# Antibody Fv variants against a bacterial GxxExxY protein

Target GxxExxY protein: MTNNTEIIYKDLSYKIMGMAFKIFNELNYGMKEKYYQRAFITELETNNIKYEKEKFITLSYKNQIIGKYFIDLLIDDKIIIELKTRPALGYIHIKQVMEYLNKLNKKLAIIIYFTKDGVKYRRVVNPNI

Starting Fv, numbered sequentially along each chain: VH: QVQLQESGPGLVKPSETLSLTCTVSGFSVSGRMSHWVRQAPGKGLEWLGVILDPEFPFYNTPFTSRLTISVDTSKNQFSLKLSSVTAADTAVYYCARDGPRYKQHWGQGTLVTVSS VL: EIVLTQSPDFQSVTPKEKVTITCRASQSVKNYLHWYQQKPDQSPKLLIKHATTLLSGIPSRFSGSGSGTDFTLTINSLEAEDAATYYCQQRLEEPYTFGQGTKLEIK

Co-folded model of the target and the binder:
């Protein structure tokens, strides 16, 4: 028996991944990341799922804002979604998403890759919650 | 050149497990939706389930306790196991895979008879 | 789950006539409705995606219409090769159910 590890937000995660595969059926690979984001928003609205798009996070140092980061989607105030096309940069994407999780105090992010070899993904769990 | 071929025993005894494999050639089995569909003799199509990724199968409601769909990426295959079969499970079993712009690839189907 | 009911179950039709097959969903499937053709001893073949869009290579005599709960497949000027069983399928939400089928025969 595989371990009994909890899959955080299992049902919502399945819906999100199902949307990604349906989008890929229509658009295939090779689109700009923004086009996949717009398609995802269309699916979320079709399914009446709450989301925020392009939510930005500030980085401060000694009470001064020194940078801004934009996340692609925050779904149902629970799951951070980042849409990418290049899995070879995944370690950079994981580090970015870990920062987003900590700043927004969220438990889970999913990085979704639309590649010529199909849909791929990484689940990133916040270690601090 | 994407091709799907079902394989497995054509005869299964009642109460045993029906086991089928779909071999995918011309493309990787992962990264797109893979489906199992069956058709009892003289009857309509019945959707059994889909697998998006090894962690994300979905089974039609009547089959949730008996059906397992899995993927073996090293062999480029996806599989179906249906436990505790009865004569009602006699059907032609099809594997199918979604492609770009909904171009679908289907196996030719394999008849499985459940009989003593 | 979403139940799809097709009408008629069976139809015998004279060549070159217009054929209409309907599919009614128990709840809205928006435009996530697909039409398949299955000839004897063959695998199903997708004809129309998203209610109205013909797939590449499908003859223009086939058309689809409708949205929400009521959908129609139309064959304008039936050919002998169109004798087959036709199914609707919804793909809005799992399980991706099929209608019961409509068998079409040539008189």
């Amino acid at each position: 028996m595989t371990n009994n590890t909890e899959i955080i937000y299992k049902d919502l995660s399945y819906k999100i991944m199902g949307m990604a595969f349906k989008i890929f059926n229509e658009l295939n690979y090779g689109m700009k990341e923004k086009y996949y984001q717009r398609a995802f928003i269309t699916e979320l609205e079709t399914n009446n799922i709450k989301y925020e798009k392009e939510k930005f996070i500030t980085l401060s140092y000694k009470n001064q804002i020194i940078g801004k980061y934009f996340i692609d989607l925050l779904i149902d105030d629970k799951i951070i979604i980042e849409l990418k096309t290049r899995p070879a940069l995944g370690y950079i994407h994981i580090k970015q998403v870990m920062e987003y999780l900590n700043k927004l105090n969220k438990k889970l992010a999913i990085i979704i890759y639309f590649t010529k070899d199909g849909v791929k993904y990484r689940r990133v769990v916040n270690p601090n919650i | 050149q994407v091709q799907l071929q079902e394989s497995g025993p054509g005869l299964v005894k009642p109460s045993e497990t029906l086991s089928l494999t779909c071999t995918v050639s011309g493309f990787s089995v992962s990264g797109r939706m893979s489906h199992w569909v069956r058709q009892a003799p003289g009857k309509g199509l019945e959707w059994l389930g889909v697998i998006l990724d090894p962690e994300f199968p979905f089974y039609n409601t009547p089959f949730t306790s008996r059906l397992t769909i899995s993927v073996d990426t090293s062999k480029n295959q996806f599989s179906l196991k249906l436990s505790s079969v009865t004569a009602a499970d006699t059907a032609v079993y099809y594997c199918a895979r979604d492609g770009p712009r909904y171009k679908q690839h289907w196996g030719q189907g394999t008849l499985v008879t459940v009989s003593s | 789950e979403i139940v799809l009911t097709q009408s008629p179950d069976f139809q015998s039709v004279t060549p070159k006539e217009k054929v209409t097959i309907t599919c009614r969903a128990s709840q809205s499937v928006k435009n996530y409705l697909h039409w398949y053709q299955q000839k004897p001893d063959q695998s199903p073949k997708l004809l129309i995606k998203h209610a109205t869009t013909l797939l590449s290579g499908i003859p223009s005599r086939f058309s689809g219409s409708g949205s929400g709960t009521d959908f129609t497949l139309t064959i304008n000027s039936l050919e002998a090769e169109d004798a087959a069983t036709y199914y609707c399928q919804q793909r809005l939400e799992e399980p991706y159910t099929f209608g019961q089928g409509t068998k079409l025969e040539i008189k």

All structures and binding effects here were computed and would need confirming by experiment.

## Around target Y14 and N25

Step 1, light-chain E94→V, sharply decreased predicted affinity relative to the starting design. This CDR-L3 glutamate had packed against target Y14 and hydrogen-bonded to it. Valine cannot form that bond, a possible cause, although the variant gave no reliable model.

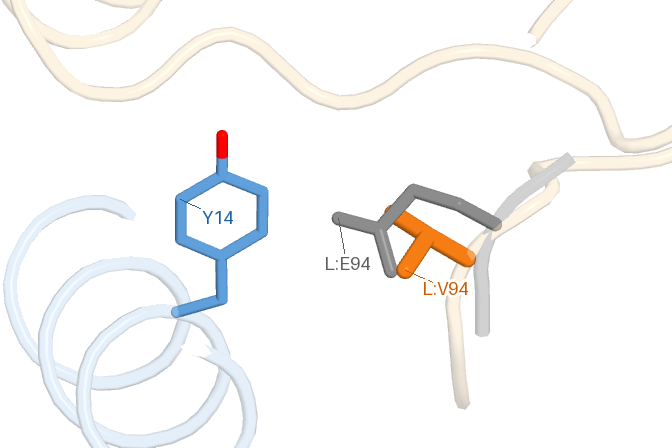
Light-chain E94→V beside target Y14, with the old side chain gray, the new one orange and the target blue. In every panel, a dashed line is a polar contact in that particular model; the text counts only contacts that most of the models share.

Step 2, heavy-chain L52→I, was predicted to be strongly deleterious. The CDR-H2 leucine had rested on target helix residues Y14, M17 and F21. The variant could not be placed with confidence; since isoleucine is similarly hydrophobic, its branching near the backbone may have fitted poorly.

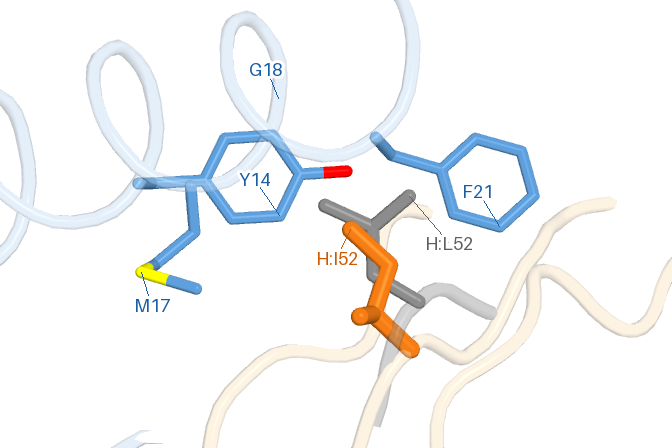
Heavy-chain L52→I with target Y14, M17, G18 and F21.

In step 3, heavy-chain R32→T was predicted to destabilize the complex greatly. The CDR-H1 arginine had lain against target F24 and hydrogen-bonded to target N28. No dependable pose emerged, but threonine was probably too short to do both jobs.

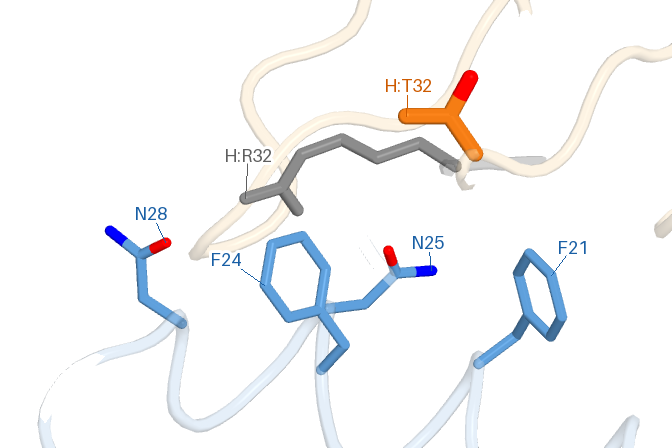
Heavy-chain R32→T with target F21, F24, N25 and N28.

With heavy-chain F27→A/Y102→G in step 4, predicted affinity increased, and this variant became the current lead. Position 27 in CDR-H1 had no stable target contact either way. In CDR-H3, tyrosine had packed against target N25 and E26, whereas glycine only grazed N25. Reduced contact did not explain the gain; either change might have let a loop settle more comfortably.

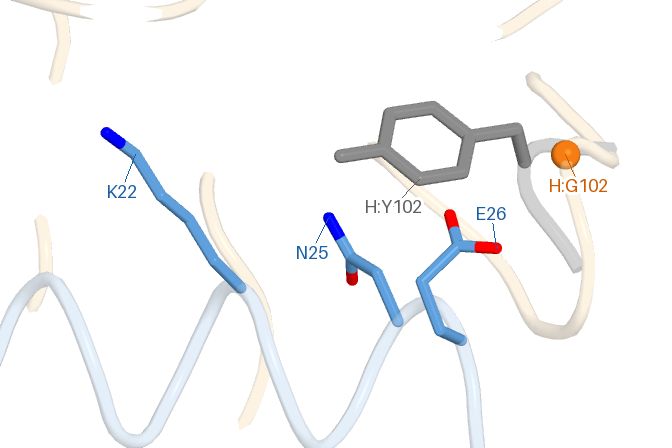
Heavy-chain Y102→G with target K22, N25 and E26.

## CDR-H2 and the target tyrosines

Step 5, heavy-chain F58→V, decreased predicted affinity. Valine still met target Y14, but packing disappeared between heavy-chain D98 and target N25, and between light-chain Y96 and target K22. The larger aromatic ring may have helped seat the whole Fv.

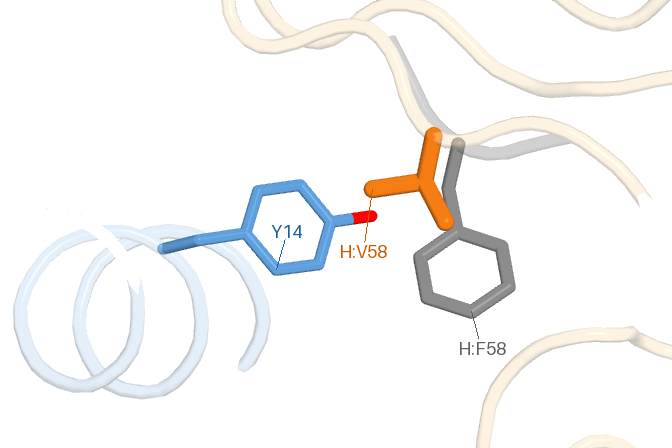
Heavy-chain F58→V beside target Y14.

Step 6 combined heavy-chain S30→T/D53→R with light-chain Y96→I and was predicted to be deleterious. Arginine stayed against target Y121 but lost aspartate's hydrogen bond to it, while position 30 merely exchanged glancing contacts. Target K22 lost its packing with both light-chain residue 96 and heavy-chain M33. Any of these losses could have contributed.

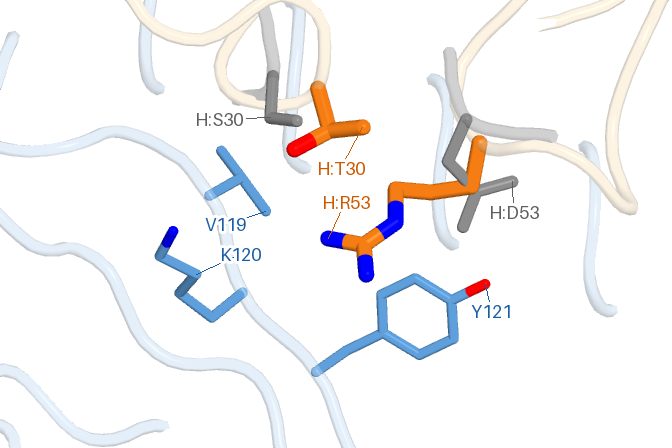
Heavy-chain S30→T/D53→R with target V119, K120 and Y121.

Heavy-chain D53→S, alone in step 7, was predicted to be beneficial and joined the current lead. Serine preserved both the hydrogen bond and the packing with target Y121, and heavy-chain F56 gained contact with target I7. A small polar group apparently served this site without needing a negative charge.

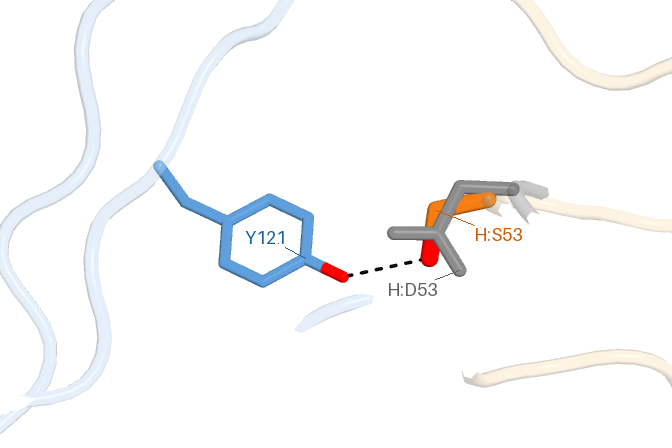
Heavy-chain D53→S beside target Y121.

## The loops along target F21 to N28

In step 8, heavy-chain R32→G/R101→K with light-chain L92→D greatly decreased predicted affinity, leaving no trustworthy pose. Heavy-chain R101 and light-chain L92 had bonded through their backbones to target N25 and K22, respectively, which other residues could also do. Removing the arginine that reached target F24 and N28 was therefore a plausible cause, though not an isolated one.

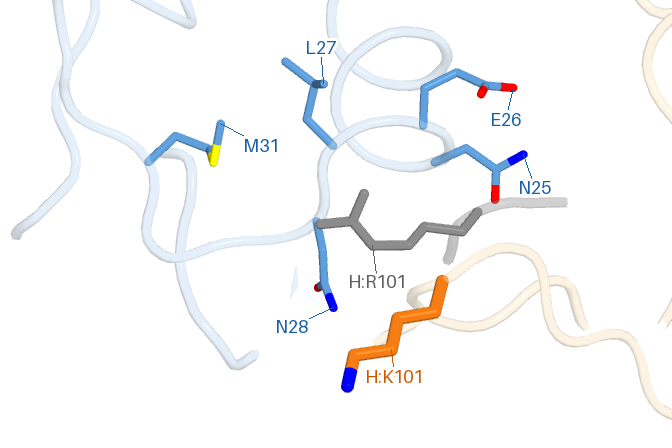
Heavy-chain R101→K with target N25, E26, L27 and N28.

Step 9, heavy-chain L52→E/G102→A, was predicted to be highly destabilizing to the complex, whose arrangement became uncertain. Burying a carboxylate where leucine had covered target Y14, M17 and F21 would probably be costly. Alanine's effect near target N25 could not be separated.

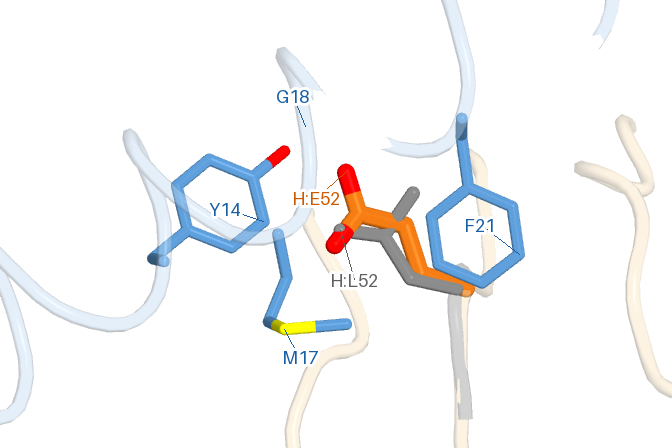
Heavy-chain L52→E with target Y14, M17, G18 and F21.

Heavy-chain R32→G/F58→L brought a large decrease in predicted affinity in step 10. The original side chains had engaged target F24, N28 and Y14, and their replacements could not be reliably positioned. Both sites had been sensitive to single changes, so both may have mattered.

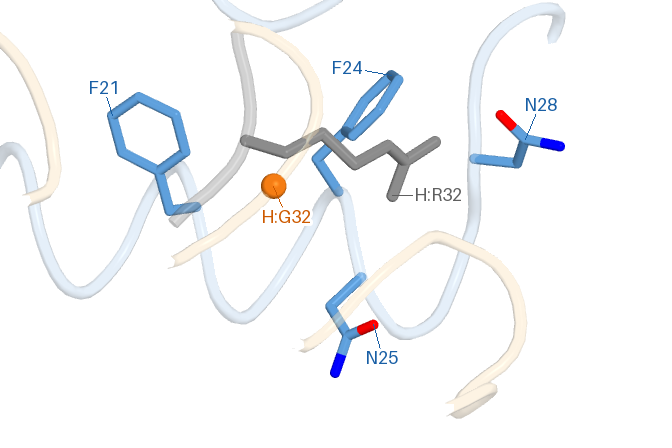
Heavy-chain R32→G with target F21, F24, N25 and N28.

Step 11, heavy-chain D98→S, was predicted to be severely deleterious. The CDR-H3 aspartate had packed against target N25 and hydrogen-bonded to it. No convincing complex was obtained; the shorter, neutral serine may have been unable to hold the asparagine's amide.

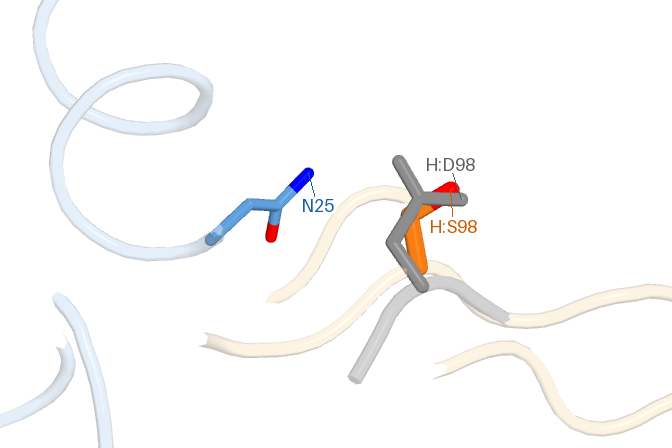
Heavy-chain D98→S beside target N25, with the variant laid onto the earlier design's pose.

Step 12 paired heavy-chain G99→T with light-chain L92→Y, and predicted affinity decreased. Threonine, like glycine, only brushed target N25. Light-chain position 92 traded its backbone hydrogen bond with target K22 for a bond to the backbone of target T46, while light-chain Y96 gained one to K22. The new bonds may not have repaid that loss, or threonine may have strained CDR-H3.

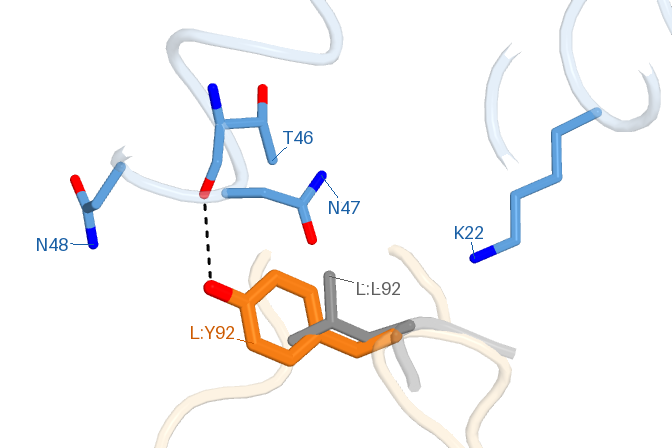
Light-chain L92→Y with target K22, T46, N47 and N48.

## Backbone contacts and the interface rim

In step 13, heavy-chain P57→T was predicted to stabilize the complex and was carried forward. Both residues only skimmed target Y14, but the backbone of heavy-chain E55 gained a hydrogen bond to that tyrosine, while heavy-chain L52 and light-chain E94 lost their contacts with it. Replacing proline may have freed CDR-H2 to adjust. The result also suggested that a missing hydrogen bond did not fully explain step 1.

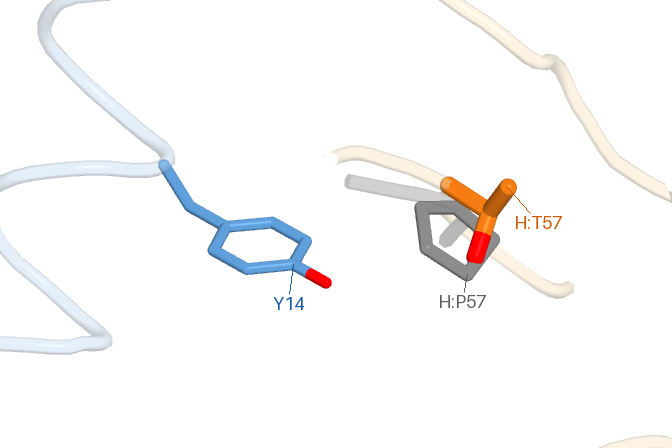
Heavy-chain P57→T beside target Y14.

Step 14, heavy-chain S34→N/R101→K with light-chain R91→I, increased predicted affinity and became the current lead. The changed sites offered no clear explanation: residue 34 still lacked a stable target contact, and residues 101 and 91 kept their backbone bonds to target N25 and K22, respectively.

Elsewhere, heavy-chain R32 gained a hydrogen bond to target N25, and heavy-chain L52 returned to target Y14. Heavy-chain E55 exchanged its bond to Y14 for packing against target I7, and heavy-chain M33 left target K22. The benefit may have been indirect and could not be assigned to one change.

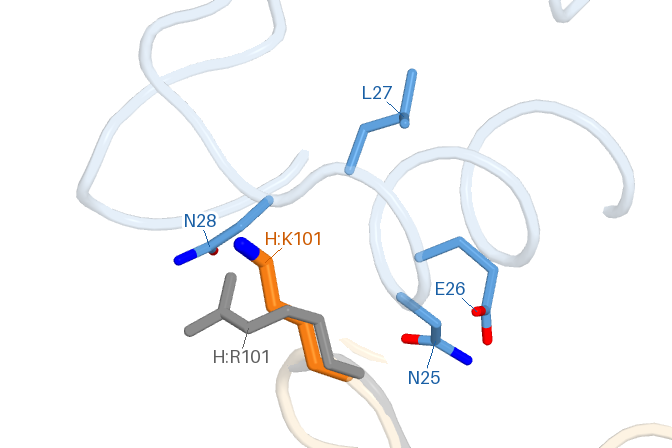
Heavy-chain R101→K with target N25, E26, L27 and N28.

Step 15, heavy-chain S30→D/R32→L, was predicted to be deleterious. Leucine retained packing against target F24 but lacked arginine's hydrogen bonds to target N25 and N28, and heavy-chain D98 also lost its hold on N25. Position 30 remained marginal near target D117, so the weakened polar network seemed the likelier cause.

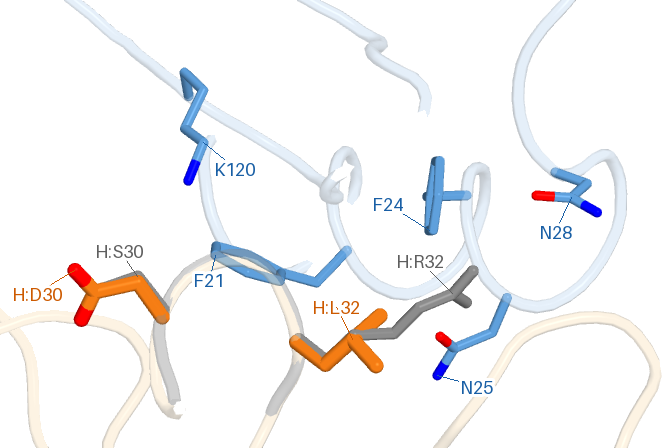
Heavy-chain S30→D/R32→L with target F21, F24, N25, N28 and K120.

With heavy-chain G31→L/G102→A in step 16, predicted affinity decreased steeply. Leucine kept glycine's backbone bond to target V119 and added packing across target D117 to K120. Alanine made only faint contact with target N25 and E26, and heavy-chain E55 lost touch with target I7. These contacts did not account for so large a drop; either glycine may have permitted a loop shape that larger residues disfavored.

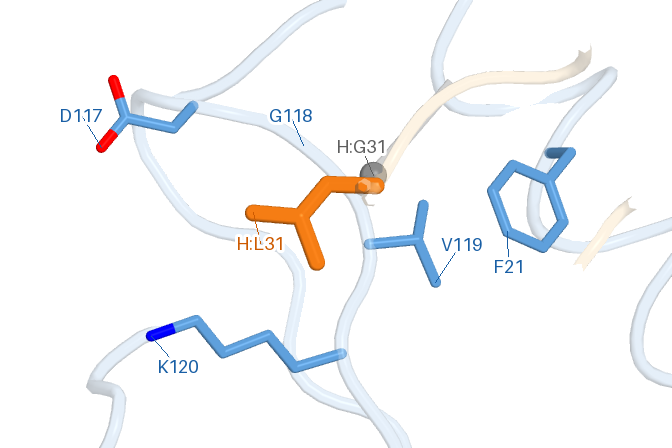
Heavy-chain G31→L with target F21, D117, G118, V119 and K120.

## The whole interface

The best design was that of step 14, carrying heavy-chain F27→A/S34→N/D53→S/P57→T/R101→K/Y102→G and light-chain R91→I. Its predicted affinity was far above that of the start. Its interface was modelled with confidence and again included the hydrogen bond from light-chain E94 to target Y14.

Final Fv: VH: QVQLQESGPGLVKPSETLSLTCTVSGASVSGRMNHWVRQAPGKGLEWLGVILSPEFTFYNTPFTSRLTISVDTSKNQFSLKLSSVTAADTAVYYCARDGPKGKQHWGQGTLVTVSS VL: EIVLTQSPDFQSVTPKEKVTITCRASQSVKNYLHWYQQKPDQSPKLLIKHATTLLSGIPSRFSGSGSGTDFTLTINSLEAEDAATYYCQQILEEPYTFGQGTKLEIK

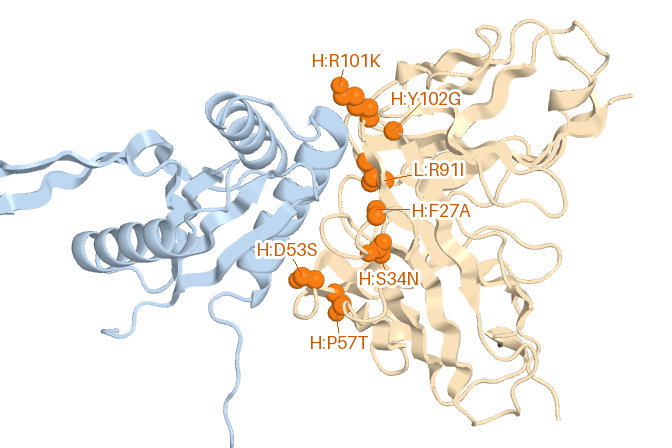
The final complex, with the target pale blue, the binder pale orange and side chains differing from the start as orange spheres.

Against target Y14, M17 and F21, the predictions favored a hydrophobic surface built from heavy-chain M33, L52, F56 and F58, with leucine preferred at 52 and an aromatic ring at 58. Around target N25 and N28, they favored the hydrogen-bonding side chains of heavy-chain R32 and D98. Serine suited heavy-chain position 53 beside target Y121, threonine outranked proline at heavy-chain 57, and glutamate outranked valine at light-chain 94. Light-chain K30, Y32, K49 and H50 covered target E26, E43 and T46 but were never varied.

The predictions argued against branching near the backbone, and probably charge, at heavy-chain 52, and against shortening heavy-chain R32, F58 or D98. Designs that enlarged the heavy-chain glycines at 31, 99 or 102 also fared worse, though those changes were only tested in combination. Overall, the predictions favored keeping the hydrophobic patch and the polar network intact over adding bulk at the rim.